# A nanobody against a T5 Orf172 domain protein, mutation by mutation

The target is a bacteriophage T5 Orf172 DNA-binding domain-containing protein from Betaproteobacteria, possibly one domain of a longer chain.

Target sequence: MNIGSGQFVYMAMMQDSPYLVKIGHSHNPIDRERSLFDAGVPEPYHMLHVWEVHDMLHVEKGVIHPWLERFRNIYRKEIFHLDAIYPDLIDPEIWDSINGLNLANKLSGAIDDYLKQRNIAYQRVWYNDLERYDAAIQEQKKSS

Starting nanobody sequence: EVQLVESGGGLVQAGGSLRLSCVASGISFGLRFMAWYRQPPGNERDWVATIIFGTTKYADSVKGRFTVSRDNAKNTLYLQMNSLEPEDTATYYCWDILQDIWGQGTLVTVSS

The predicted pose of the binder on its target:
Amino acid sequence: MNIGSGQFVYMAMMQDSPYLVKIGHSHNPIDRERSLFDAGVPEPYHMLHVWEVHDMLHVEKGVIHPWLERFRNIYRKEIFHLDAIYPDLIDPEIWDSINGLNLANKLSGAIDDYLKQRNIAYQRVWYNDLERYDAAIQEQKKSS
Amino acid sequence: EVQLVESGGGLVQAGGSLRLSCVASGISFGLRFMAWYRQPPGNERDWVATIIFGTTKYADSVKGRFTVSRDNAKNTLYLQMNSLEPEDTATYYCWDILQDIWGQGTLVTVSS
């Protein structure tokens, strides 16, 4: 049930790009969220969904990215187009931010199903748990 | 499991004020992507306000009268409603967008 690997695959979104998601990996998604802003991106990424797995590089690059290959952004290899994956689920009468979050939720369920189909063990990890995980790591750095 | 519970509804005269609360229990996403909706009697749910990515937005019918705020220490989202009008009569719901979870609603009745 609790994997305890410290290896995570994440889905993140920028506010002004609600139909694009980044699917990446990190040993500390909260720290990754902080560091992504500094790299010259136009705005912060926000973590939406996180999976703890036994082998984050394999799951990201060997399983999820190839499965979604035809929806990959041609310029940014870790970015995927939600509007290409689910073009018929966009409601033009609601805001793009709500549409984007709804499509990201739909994709996260599809990722769950695909990982189960591939017999890949995973555990969903919630943002408050990730914040506690990050705080524990930061406290250890102060003590060492 | 996550639950949202709205409270603070009731009967109020036109021109009055109410503050609604939405308390999240269980696993929380820090109330980062939340909305308030309302359902007037016999009508569909209407959008009232949203807080997404730290930005608040309001329906034109409530701008300047309603304010969304949150208290992350209490896992509580608030809707402060001032200068209430009879047209504000509705059941008010909070929505956690990422978890796709709605509260059960709290009834607000504004009498003239």

All structures and outcomes here are computational predictions, and none comes from an experiment. Residues are numbered sequentially along each chain, not by an antibody numbering scheme.

## The site

The target offers strand residues (Met13 and His46 to His49), a helical face (including Ile98, Leu101 and Asn105), and a stretch running from a loop into a helix (Arg124 to Arg132). Gln15 and Trp95 lie in other loops.

In the starting model, the nanobody's CDR1 lies along target Trp126 to Asn128 and also reaches the strand and Leu101. CDR2 touches target Met13, Gln15, His46, Trp95 and Leu101, while CDR3 meets the helical face and Leu48. Each design is compared with the baseline, the best sequence so far, beginning with the starting nanobody.

## Design 1: I97V

I97V in CDR3 leaves predicted binding essentially unchanged. Binder Ile97 packs against target Leu101, and its backbone hydrogen-bonds to Asn105. Valine, one carbon shorter, keeps the packing without the hydrogen bond. A smaller branched hydrophobe apparently serves here, but with no gain the baseline keeps isoleucine.

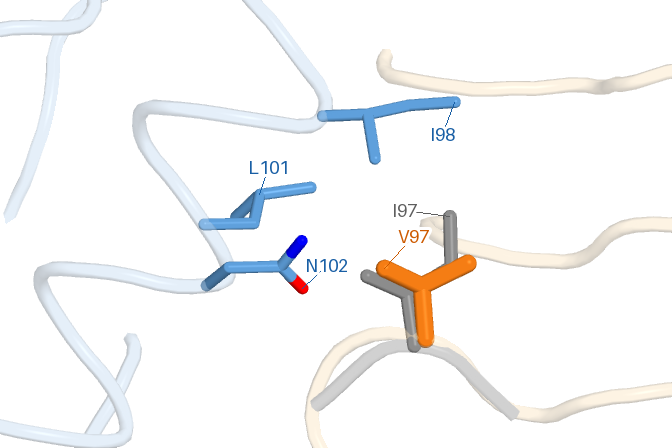
I97V near target Ile98, Leu101 and Asn102, with the old side chain in gray, the new one in orange and target residues in blue. Throughout, dashed lines are the polar contacts of just the one model drawn; some don't hold up in repeat predictions, and the text doesn't count them.

## Design 2: S28I and L98Y

With S28I in CDR1 and L98Y in CDR3, predicted affinity decreases sharply. In the baseline, binder Ser28 hydrogen-bonds to target Asn128, while binder Leu98 rests on target Leu48 and bonds through its backbone to Asn105.

The mutant yields no reliable binding geometry. Isoleucine lacks serine's hydroxyl, and tyrosine may be too bulky for leucine's space, but the effects cannot be separated. Neither mutation is kept.

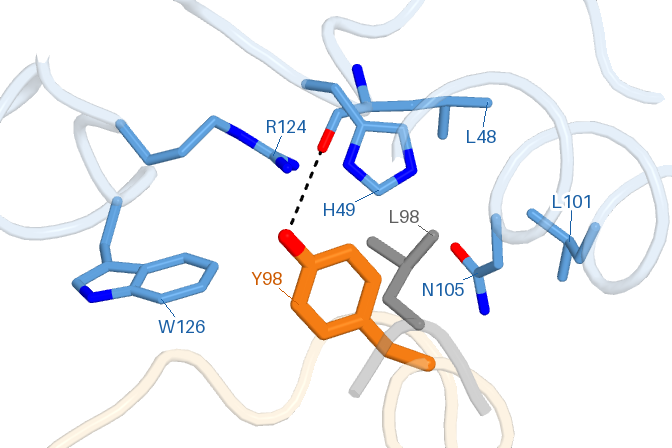
L98Y with target Leu48, His49, Leu101, Asn105, Arg124 and Trp126.

## Design 3: F53L

F53L in CDR2 gives weaker predicted binding. Binder Phe53 lies against target Met13, Gln15 and His46, and with leucine the complex cannot be modelled with confidence. Both side chains are hydrophobic, so this patch probably needs the breadth or flatness of the ring. Phenylalanine stays.

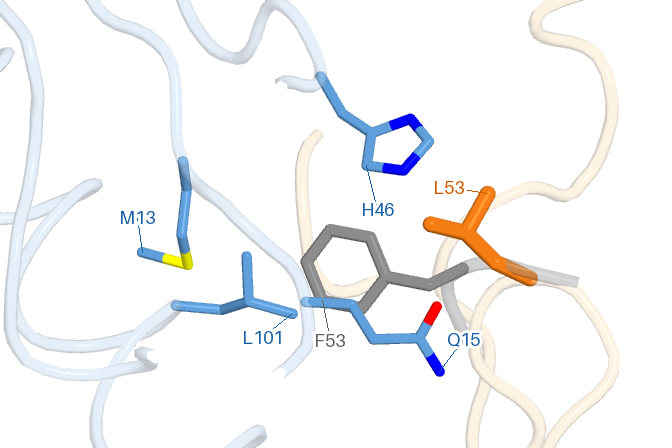
F53L beside target Met13, Gln15, His46 and Leu101.

## Design 4: I97Q

I97Q is predicted to destabilize the complex severely. The CDR3 isoleucine sits on target Leu101, whereas the glutamine variant has no dependable placement on the target. Since valine is tolerated, the likely problem is pressing a polar amide against a hydrophobic surface, where it gives up water without finding a partner. The baseline is retained.

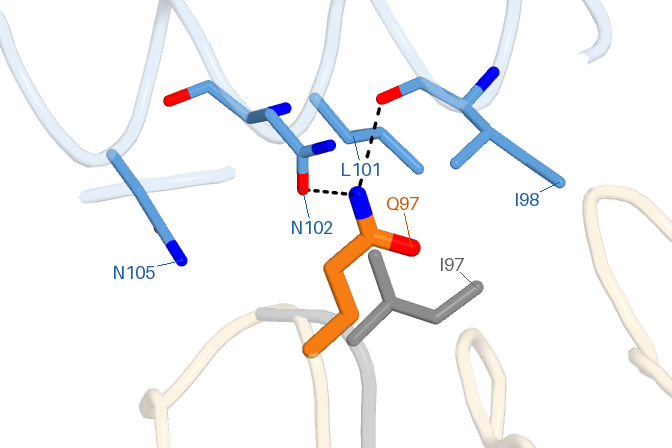
I97Q next to target Ile98, Leu101, Asn102 and Asn105.

## Design 5: R32V

Predicted binding is greatly reduced by R32V in CDR1. Binder Arg32 forms a salt bridge with target Glu33, hydrogen-bonds to the Met47 backbone and packs against Tyr127. No convincing complex emerges with valine, plausibly because it has neither the reach nor the charged, hydrogen-bonding tip. Arginine remains.

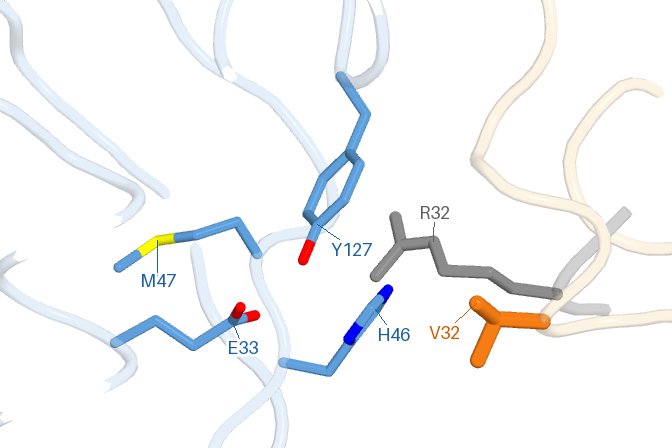
R32V with target Glu33, His46, Met47 and Tyr127.

## Design 6: I52V

I52V in CDR2 is predicted to be neutral. Valine touches target Leu101 just as isoleucine does, and the neighboring binder Phe53 now reaches Leu101 too. The ring may be compensating for the lost carbon. The baseline keeps Ile52.

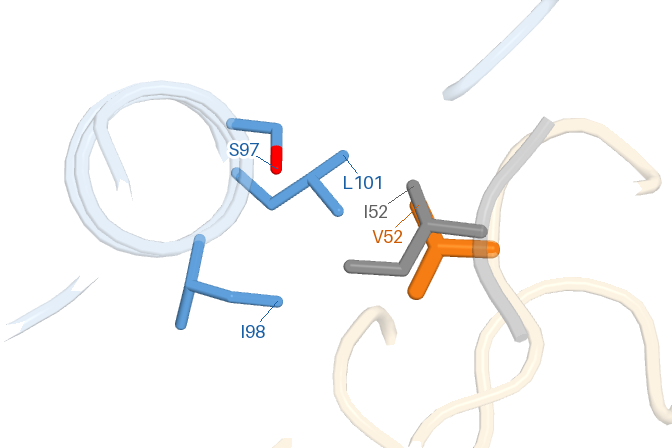
I52V near target Ser97, Ile98 and Leu101.

## Design 7: I27M and F29D

With I27M and F29D together in CDR1, predicted affinity increases. Binder Ile27 and Phe29 both pack against target Trp126 beforehand. Afterward, Met27 has no consistent target contact, and Asp29 only grazes Tyr127 and Asn128.

These contacts do not explain the gain. The loop may sit more comfortably with a polar residue replacing a large hydrophobe, but neither mutation is tested alone. Both enter the new baseline.

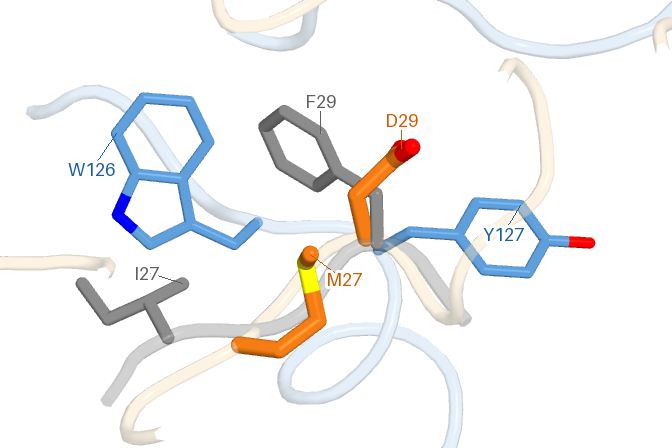
I27M and F29D beside target Trp126 and Tyr127.

## Design 8: S28Q

Predicted binding is about the same with S28Q. In the current baseline, binder Ser28 only brushes target Trp126, Tyr127 and Asn128. Glutamine packs on Trp126, makes backbone-to-backbone hydrogen bonds with Tyr127 and Asn128, and hydrogen-bonds to Arg132.

A richer set of contacts need not mean a better design, perhaps because these polar groups merely trade water for protein partners. Serine stays.

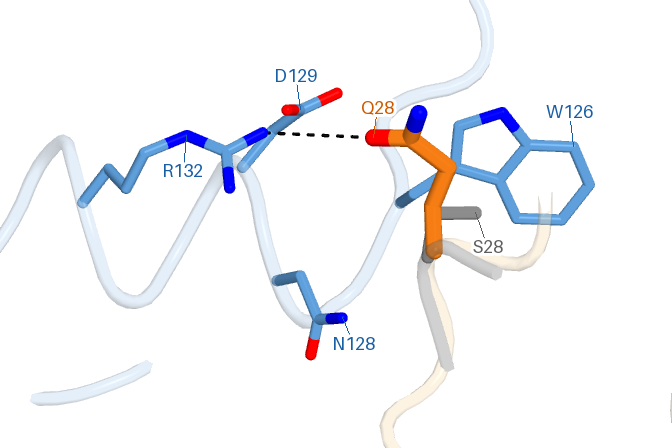
S28Q with target Trp126, Asn128, Asp129 and Arg132.

## Design 9: S28I and R32G

The CDR1 pair S28I and R32G is predicted to be strongly deleterious. In the baseline, binder Ser28 makes only light contact, while Arg32 bonds to the target Met47 backbone and lies against Tyr127. The double mutant's position on the target is uncertain.

Given the R32V result, removing arginine could be enough to explain this, although S28I may contribute. Both mutations are dropped.

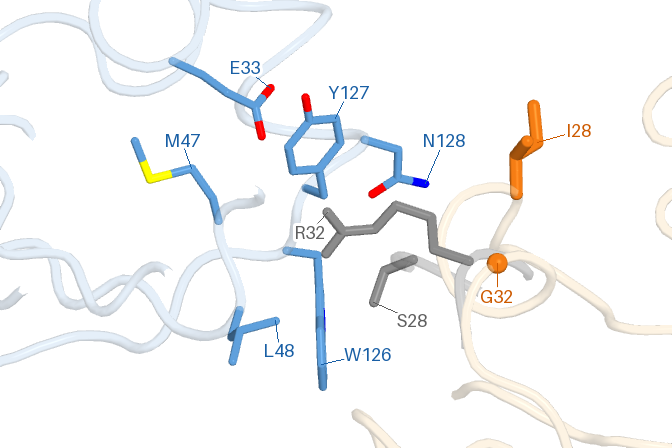
S28I and R32G near target Glu33, Met47, Leu48, Trp126, Tyr127 and Asn128.

## Design 10: T50M

T50M in CDR2 is predicted to stabilize the complex. Binder Thr50 scarcely reaches target Ile98, whereas methionine packs against it. Elsewhere, binder Phe53 gains contact with target Leu101, and binder Leu98 loses contact with His49.

A longer, flexible, nonpolar side chain probably fills the space beside this hydrophobic helix face better than threonine does. Met50 joins the baseline.

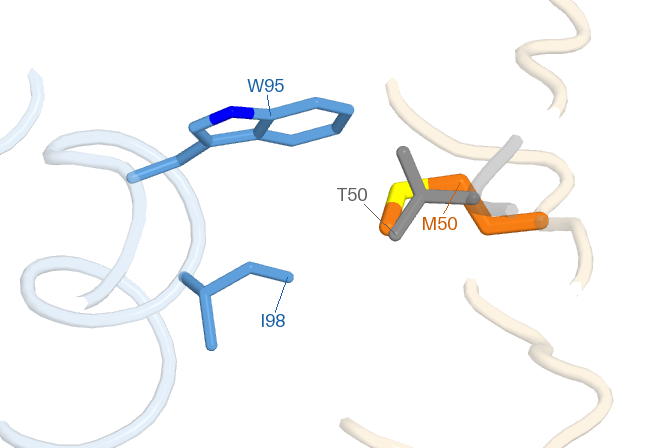
T50M beside target Trp95 and Ile98.

## Design 11: F53N and K57I

Combining F53N and K57I in CDR2 makes predicted binding much weaker. Binder Phe53 spans target Met13, Gln15, His46 and Leu101. Asparagine touches and hydrogen-bonds to His46 but leaves the rest uncovered. At binder position 57, lysine and isoleucine both pack on target Trp95.

The lost ring is the likelier cause, in line with F53L, though a cost from K57I cannot be excluded. Neither is carried forward.

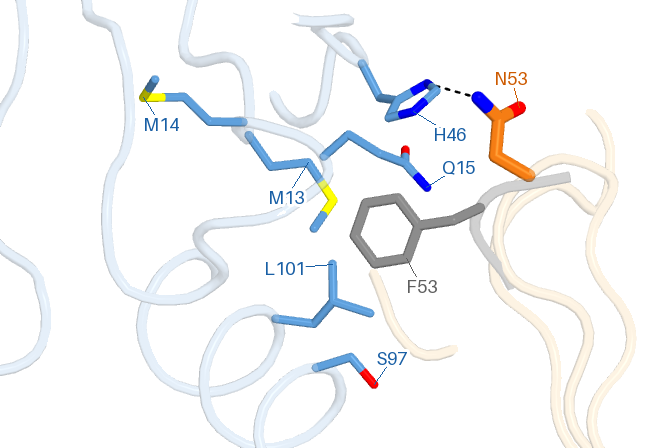
F53N with target Met13, Met14, Gln15, His46, Ser97 and Leu101.

## Design 12: F53H

Predicted affinity decreases with F53H. Of the target residues that binder Phe53 covers, histidine retains only His46, giving up Met13, Gln15 and Leu101. Binder Leu98 regains target His49, without making up the loss. Aromaticity alone seems insufficient when the ring is smaller and more polar, and the baseline keeps Phe53.

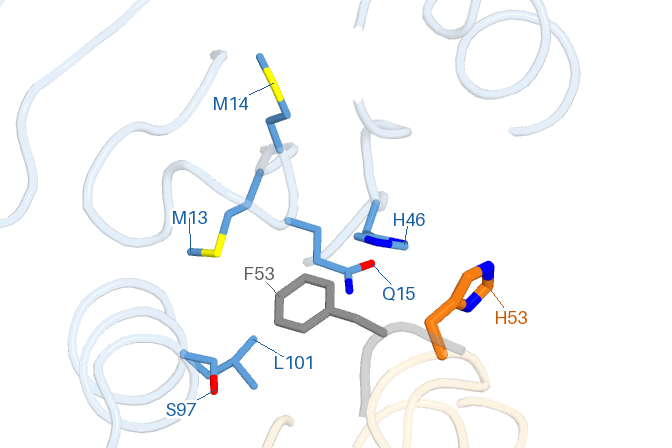
F53H near target Met13, Met14, Gln15, His46, Ser97 and Leu101.

## Design 13: S28E

S28E has no appreciable effect on predicted affinity. Where binder Ser28 makes glancing contact, glutamate packs against target Asn128, forms backbone hydrogen bonds with it and makes a salt bridge to Arg132. It also comes close to the negatively charged Asp129.

Attraction and repulsion may cancel, but glutamine is neutral too, so this position may simply gain little from extra polar contacts. Serine is retained.

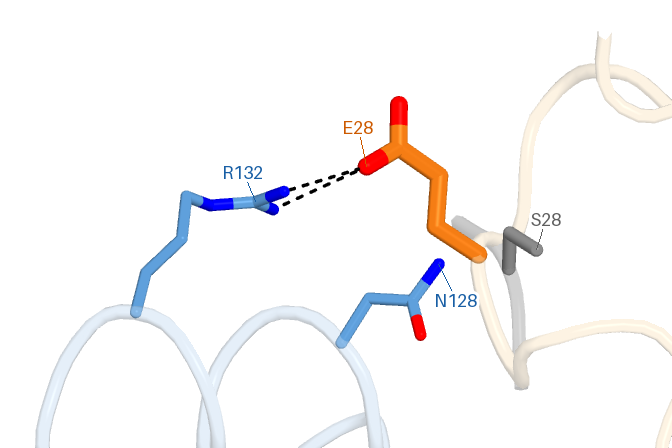
S28E beside target Asn128 and Arg132.

## Design 14: R32Y

R32Y causes a large drop in predicted affinity. Tyrosine preserves binder Arg32's packing on target Tyr127 but not its hydrogen bond to the Met47 backbone. Binder Gly30 also loses a backbone hydrogen bond to target Asn128, and Phe53 loses Leu101.

Together with R32V, this suggests that arginine's long reach and hydrogen-bonding tip help seat the nanobody in a way that bulk cannot. Arg32 stays.

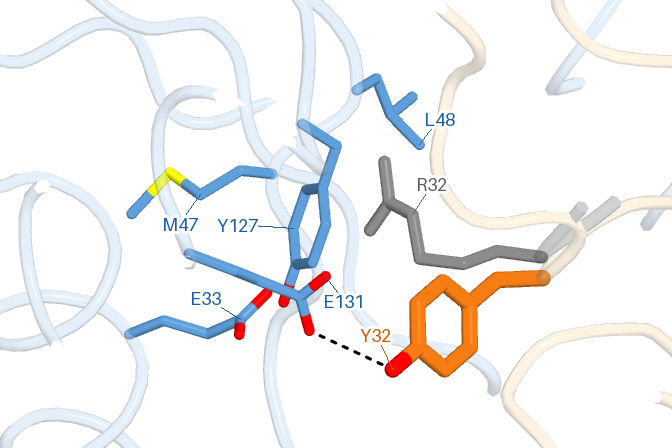
R32Y with target Glu33, Met47, Leu48, Tyr127 and Glu131.

## Design 15: Q99W

With Q99W in CDR3, predicted binding is greatly improved. Binder Gln99 packs only on target Trp126, while tryptophan spreads across His49, Arg124 and Trp126. Its broad indole suits aromatic neighbors and the flat end of an arginine, which probably accounts for much of the gain.

Other contacts shift. Binder framework Asn72 gains a hydrogen bond to target Asn128, binder Ile97 reaches target Ile98, and binder Leu98 regains His49. Meanwhile, binder Met50 leaves target Ile98, Lys57 leaves target Trp95, and Ile97 loses its backbone bond to Asn105. This design becomes the baseline.

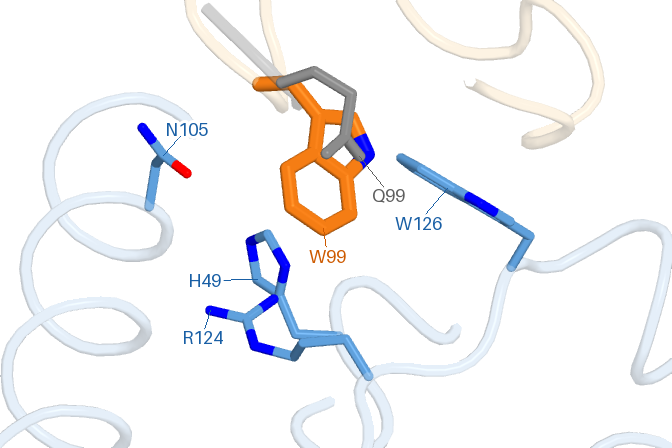
Q99W near target His49, Asn105, Arg124 and Trp126.

## Design 16: F53Y

F53Y is predicted to be roughly neutral. Tyrosine keeps binder Phe53's contacts with target Gln15, His46 and Leu101, losing Met13. Unlike leucine, asparagine or histidine, it preserves the six-membered aromatic ring, which appears to be what this patch needs. The hydroxyl brings no evident benefit, so Phe53 remains.

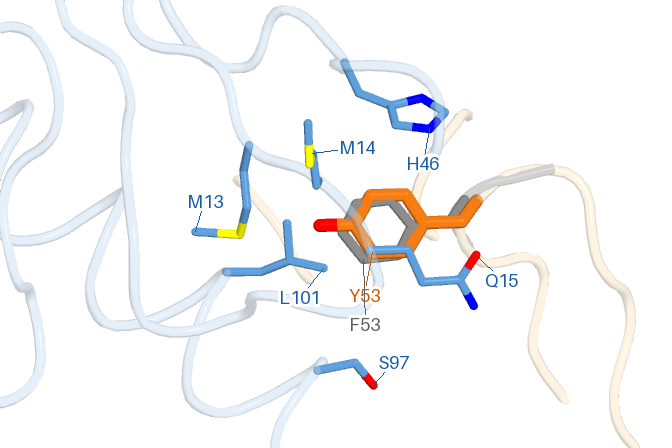
F53Y with target Met13, Met14, Gln15, His46, Ser97 and Leu101.

## The resulting nanobody

The best overall is design 15, carrying I27M, F29D, T50M and Q99W. Its predicted binding is much stronger than that of the starting nanobody, and its interface is modelled with confidence.

Final sequence: EVQLVESGGGLVQAGGSLRLSCVASGMSDGLRFMAWYRQPPGNERDWVAMIIFGTTKYADSVKGRFTVSRDNAKNTLYLQMNSLEPEDTATYYCWDILWDIWGQGTLVTVSS

Some earlier mutations have different partners in this model. Binder Met27 and Asp29 both pack on target Trp126, Asp29 hydrogen-bonds to the Tyr127 backbone, and Met50 rests on target Trp95.

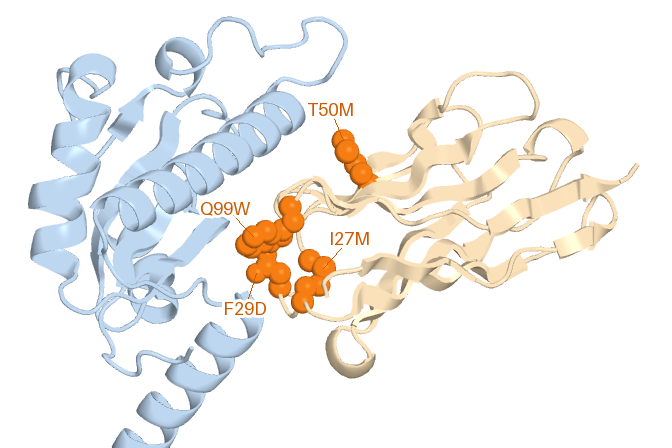
The whole final complex, with the target in pale blue, the nanobody in pale orange and the side chains that differ from the start as orange spheres.

## What this target wants

The predictions favor arginine at binder position 32, reaching the target Met47 backbone and Tyr127; phenylalanine or tyrosine at 53, covering Gln15, His46 and Leu101; and tryptophan at 99, against His49, Arg124 and Trp126.

Around target Trp95, Ile98 and Leu101, they favor nonpolar side chains: methionine at binder position 50, and isoleucine or valine at 52 and 97. Binder Phe33, Trp47, Trp95 and Leu98 add hydrophobic packing, though none is tested alone. In CDR1, Met27 and Asp29 are favored as a pair, and position 28 accepts serine, glutamine or glutamate.

The predictions argue against replacing Arg32, shrinking or removing the ring at 53, and putting a polar amide at 97. S28I, L98Y and K57I appear only in unfavorable pairs, so their own effects remain unknown. Extra polar contacts from position 28 bring no predicted gain.